# Substitutions in an antibody Fv against a SufE family protein

How can a binder cover a surface where exposed aromatic rings sit beside carboxylates? The rings favor nonpolar company, while the acids need water or hydrogen-bond partners. This site on a SufE family protein from Eggerthellaceae presents both.

Target sequence: MNPACEAQDALVADFEELDDPFFRYEYLLGLAAELPVMSEKDKKRAAKVEGCQSSVWMIVERNDDGTLSFAFESDTLIVRGVLRVMQIVFSERTPADILNCPFNLPARAGLDDLFEAQRRNGMRAIASAIFTQAERAR

Starting Fv: VH: QVQLQESGPGLVKPSQTLSLTCSFSGFSLTTSGIAVGWIRQPSGKGLEWLAYIFFDDFKLYNPSLKSRLTISKDTSKNQVSLKITSVTAADTAVYFCARYTRRGDDYWGQGTLVTVSS VL: DIQMTQSTSSLSASVGDRVTITCRASQRIKNNVAWYQQKPGKAVKLLIYYASNLESGVPSRFSGSGSGTDYTLTISSLQQEDFATYFCQQTKTLPFTFGQGTKLEIK

Numbering is sequential along each chain. Binder residues are marked heavy or light, and unmarked residues belong to the target. All structures and effects on binding are computed rather than measured.

At the start, heavy-chain aromatics lie against F22, Y25, L77, I78, L114 and F115, while the light chain meets D19, D20 and P21. Each design is made from the running best and compared with it, and its substitutions are kept only where stated.

## Heavy D56->L and heavy F58->L

Do heavy D56->L and heavy F58->L do anything to binding at all? Yes, they are predicted to weaken it greatly.

In CDR-H2, heavy D56 hydrogen-bonds to Y25, and heavy F58 rests against Y25, I78, L114 and F115. Leucines offer neither that bond nor a broad ring. Either loss could matter, but the variant cannot be placed reliably on the target.

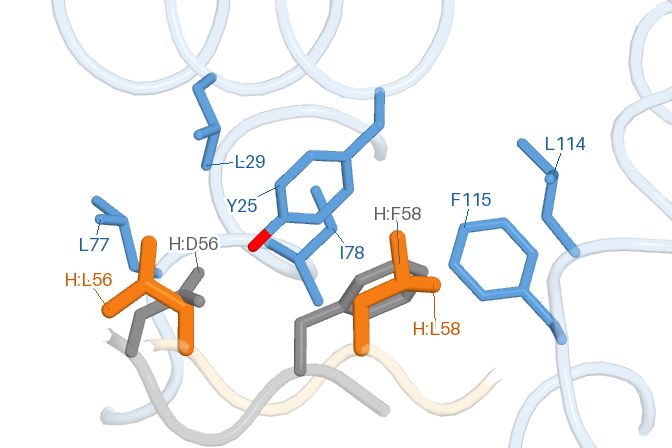
Heavy D56->L and heavy F58->L near Y25, L77, L114 and F115, with old side chains gray, new ones orange and target residues blue. The close-ups each come from a single predicted structure, whose polar contacts are dashed; the discussion ignores those that don't recur across predictions.

## Light Y50->W

Would light Y50->W be a step backward for this binder? Yes, predicted binding worsens.

Light Y50, in CDR-L2, only grazes F23. The larger indole may fit poorly, though there is no dependable model of the new complex to show this.

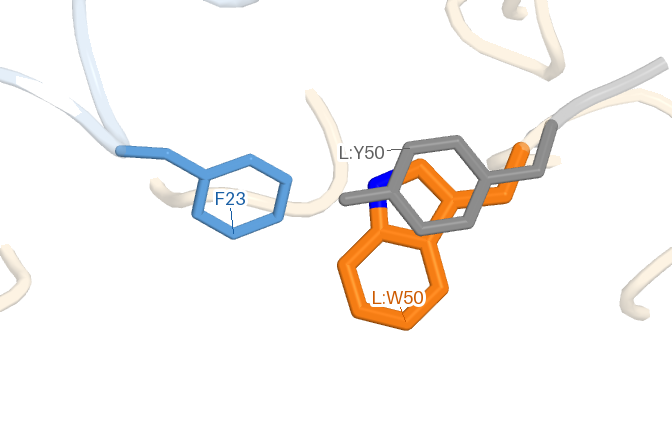
Light Y50->W beside F23.

## Heavy S32->G and light K92->V

Are heavy S32->G and light K92->V worth making? Probably not; binding is predicted to fall sharply.

Heavy S32 in CDR-H1 merely brushes L29, whereas light K92 in CDR-L3 lies against D19 and hydrogen-bonds to its backbone. Valine may disturb that contact, or glycine may loosen its own loop. The new arrangement is uncertain.

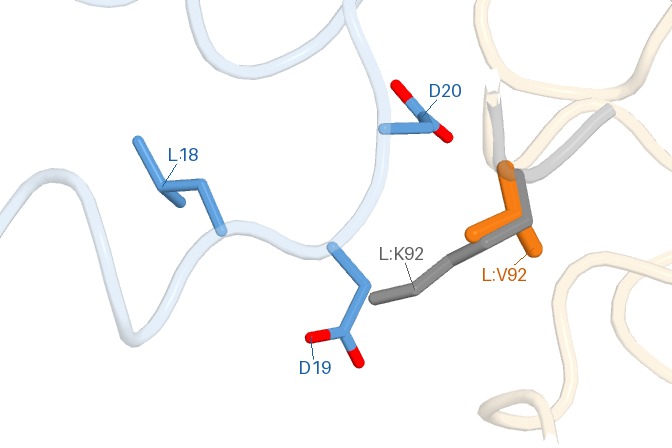
Light K92->V near L18, D19 and D20.

## Heavy S32->E and heavy F54->V

Do heavy S32->E and heavy F54->V affect binding? Yes, they weaken it in the prediction.

Heavy F54 in CDR-H2 sits against F22 and Y25. Valine offers those rings less surface, and glutamate adds charge near an acidic site. Without a trustworthy pose, both explanations remain conjecture.

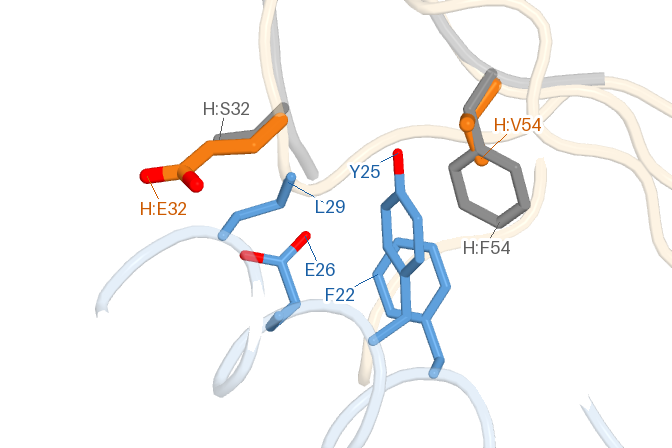
Heavy F54->V and heavy S32->E with F22, Y25, E26 and L29.

## Light T91->Y and light P95->R

Would light T91->Y with light P95->R set the binder back? Yes, modelled binding is far worse.

Light T91 skims D20 and P21, and light P95 has no lasting target contact. Adding bulk while removing a proline could reshape CDR-L3, but no reliable pose emerges to confirm it.

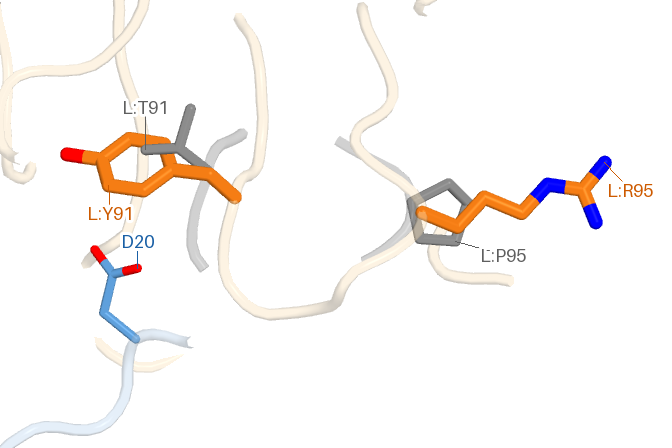
Light T91->Y and light P95->R, shown with D20.

## Light F96->Y

Is light F96->Y worth it? Probably, yes. A gain in binding is predicted.

This CDR-L3 ring stays against P21, and as tyrosine it hydrogen-bonds to D20 and the backbone of F22. Heavy Y100 also gains a hydrogen bond to D20. The hydroxyl seems to satisfy polar groups at no cost in packing. This design becomes the running best.

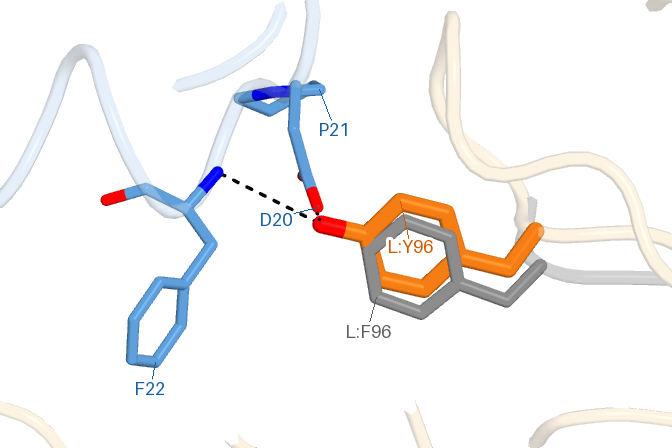
Light F96->Y beside D20, P21 and F22.

## Light T91->S

Does light T91->S do anything to binding? Yes, it is predicted to strengthen it.

Both residues make only glancing contact with D19, D20 and P21, so the contacts do not explain the gain. Losing a methyl group might ease crowding. Light S91 joins light Y96 in the running best.

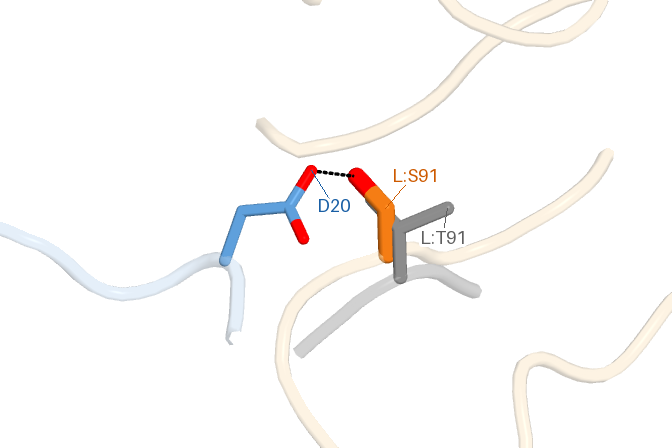
Light T91->S near D20.

## Heavy F58->D

Would heavy F58->D be a step backward? Yes, predicted binding drops steeply.

The ring covers Y25, I78, L114 and F115, whereas the aspartate variant finds no convincing pose. Burying a carboxylate against this largely nonpolar patch is probably costly.

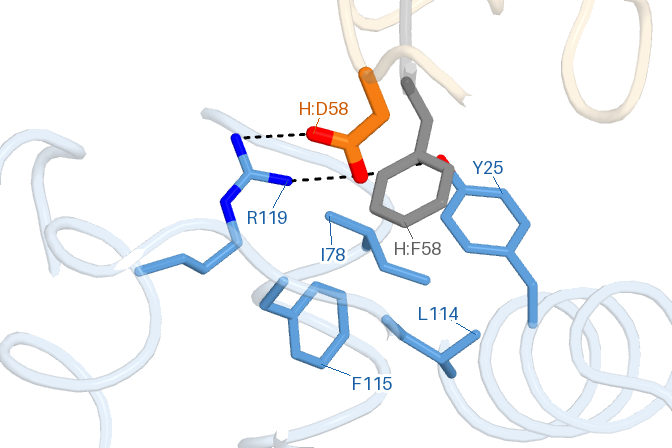
Heavy F58->D with Y25, I78, L114, F115 and R119.

## Heavy F54->V

Is heavy F54->V worthwhile on its own? Probably not; binding is expected to fall.

Valine still reaches F22 and Y25, and heavy A35 now meets F22. However, heavy D56 loses its packing against Y25, as does heavy L60 against L114. The larger ring may hold neighboring contacts in register.

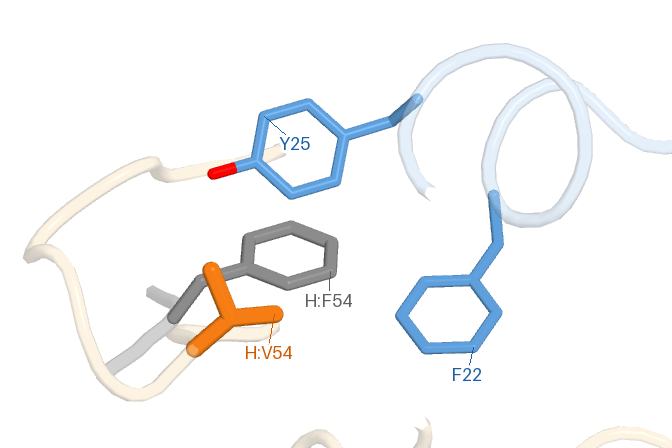
Heavy F54->V beside F22 and Y25.

## Heavy A35->T and heavy F55->G

Do heavy A35->T and heavy F55->G change binding? Yes, computed binding is much weaker.

Threonine in CDR-H1 firms up a faint contact with F22, and heavy S32 gains a hydrogen bond to E26. Glycine, though, gives up the packing of heavy F55 against L29 and L77. That loss plausibly outweighs the gains, although neither substitution is isolated.

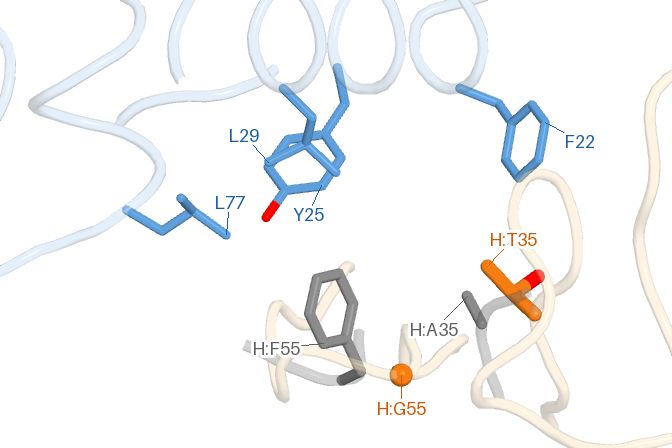
Heavy F55->G and heavy A35->T with F22, Y25, L29 and L77.

## Heavy R102->S

Would heavy R102->S be a step backward? No, the prediction is more like standing still.

This CDR-H3 arginine lies against F22 and F23, and serine keeps only the F23 contact. The extra packing apparently contributes little in this design. The running best retains arginine.

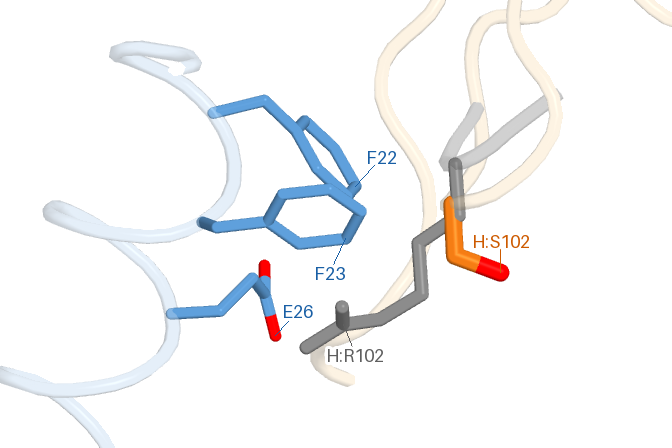
Heavy R102->S near F22, F23 and E26.

## Heavy I34->Y and heavy D105->V

Are heavy I34->Y and heavy D105->V worth making? Probably, yes. Stronger binding is predicted.

Heavy position 34 in CDR-H1 only brushes F22 before and after, and heavy position 105 in CDR-H3 has no steady contact either way. Elsewhere, heavy R102 gains a salt bridge to E26, while light K30 loses its packing against D19 and light Y96 its bond to the F22 backbone. The benefit may come indirectly from shifted loops, and neither substitution can be credited alone. Both enter the running best.

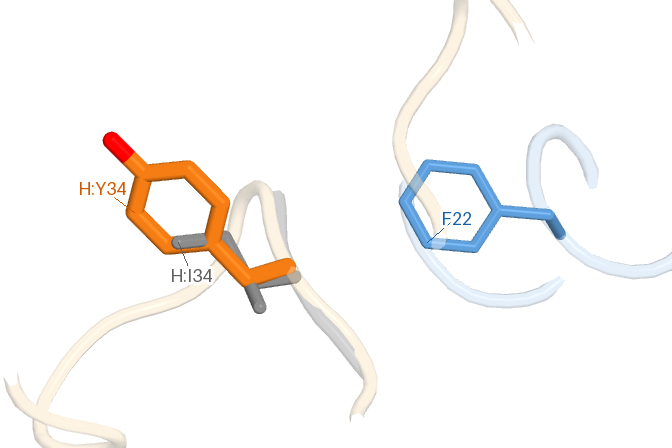
Heavy I34->Y near F22.

## Heavy F55->W

Does heavy F55->W make any difference to binding? Yes, it is predicted to weaken it.

Tryptophan keeps the contacts with L29 and L77, but heavy D56 no longer rests against L77. The bigger ring may displace its neighbor while adding no new partner.

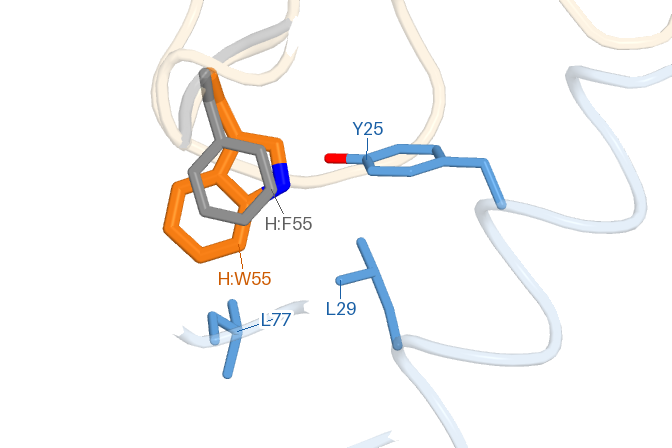
Heavy F55->W with Y25, L29 and L77.

## Heavy R102->L and light K92->Y

Would heavy R102->L with light K92->Y lose ground? Yes, modelled binding worsens greatly.

Leucine still meets F22 and F23, and tyrosine still meets D19. The E26 salt bridge disappears, along with the contact between heavy D56 and L77. New links from light K30 to D19, including a salt bridge, and a hydrogen bond from light S91 to D20 apparently fail to compensate. The neutral serine substitution predates the E26 bridge, so arginine may matter more now, but light Y92 could also be responsible.

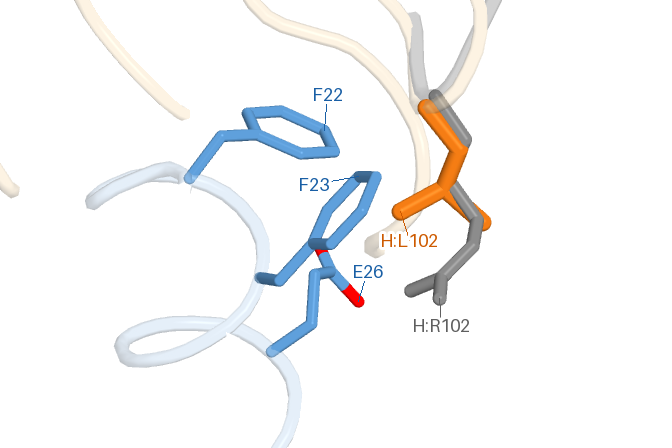
Heavy R102->L near F22, F23 and E26.

## Heavy F58->L

Is heavy F58->L worth making alone? Probably not; predicted binding declines.

In the running best, the ring spans Y25, L114 and F115. Leucine reaches only Y25, suggesting that this patch needs reach as well as hydrophobicity.

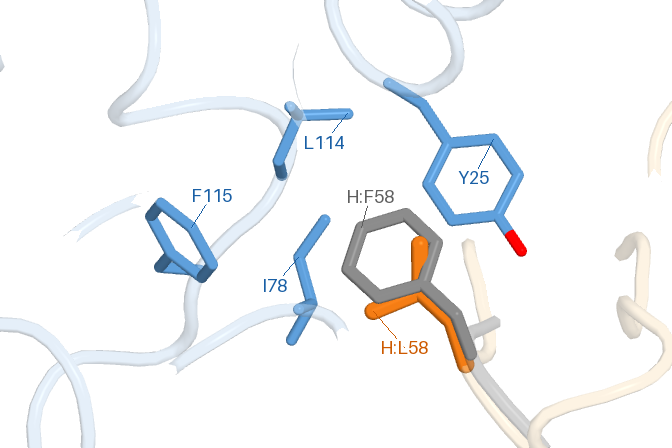
Heavy F58->L with Y25, I78, L114 and F115.

## Heavy D56->Y

Does heavy D56->Y alter binding at all? Yes, it is expected to weaken it severely.

Tyrosine stays against L77 but loses both the hydrogen bond and the packing with Y25, while light K30 regains contact with D19. A short acceptor probably suits the Y25 hydroxyl better than a bulky ring does.

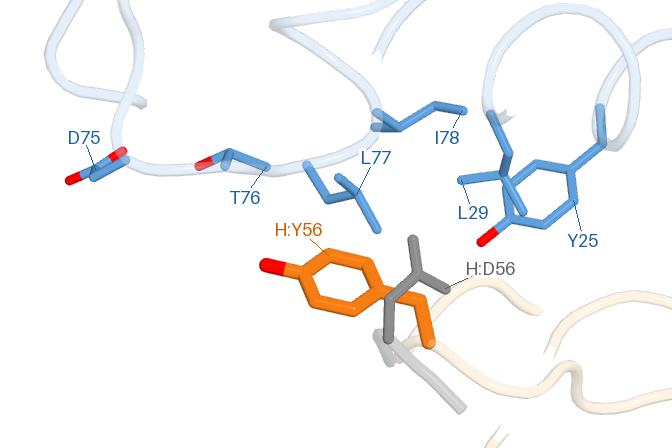
Heavy D56->Y near Y25, L29, L77 and I78.

## Heavy F58->L and light Y96->R

Would heavy F58->L with light Y96->R be a step backward? Yes, predicted binding is far weaker.

Light Y96 hydrogen-bonds to D20 and lies against D20 and P21. Arginine could in principle pair with the acid, but this variant cannot be positioned with confidence. Leucine alone costs less, which suggests that arginine adds harm, perhaps through loss of the ring's fit.

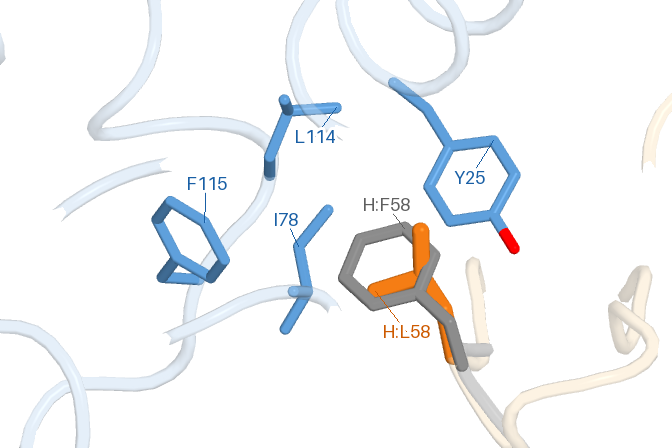
Heavy F58->L with Y25, I78, L114 and F115, the variant overlaid on the earlier design's pose.

## Light F96->Y, light T91->S, heavy I34->Y and heavy D105->V

The best design overall carries these four substitutions. It is predicted to bind far better than the start, with a confidently modelled interface.

Final Fv: VH: QVQLQESGPGLVKPSQTLSLTCSFSGFSLTTSGYAVGWIRQPSGKGLEWLAYIFFDDFKLYNPSLKSRLTISKDTSKNQVSLKITSVTAADTAVYFCARYTRRGVDYWGQGTLVTVSS VL: DIQMTQSTSSLSASVGDRVTITCRASQRIKNNVAWYQQKPGKAVKLLIYYASNLESGVPSRFSGSGSGTDYTLTISSLQQEDFATYFCQQSKTLPYTFGQGTKLEIK

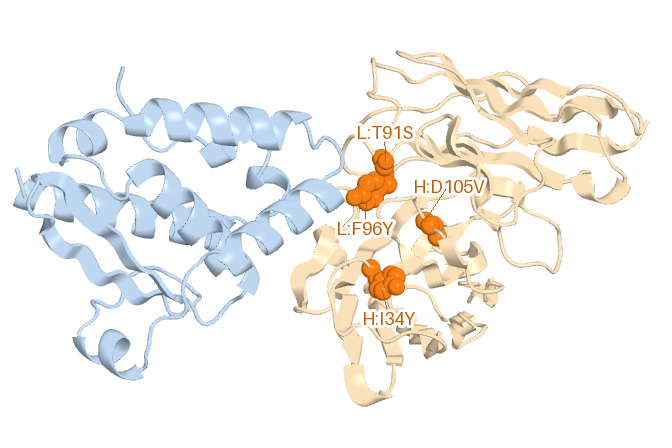
The whole final complex, with the target pale blue, the binder pale orange and side chains that differ from the start as orange spheres.

On the nonpolar surface, the predictions favor phenylalanines: heavy F54 against F22 and Y25, heavy F55 against L29 and L77, and heavy F58 across Y25, L114 and F115. Among them, the short heavy D56 hydrogen-bonds to Y25.

At the acids, they favor tyrosine hydroxyls from light Y96 and heavy Y100 for D20, with a small serine nearby at light position 91. They also favor heavy Y34 and heavy V105 as a pair, which comes with a salt bridge from heavy R102 to E26.

They argue against shrinking the CDR-H2 rings, placing an acid at heavy position 58, putting bulk at heavy position 56, or using tryptophan at heavy position 55 or light position 50.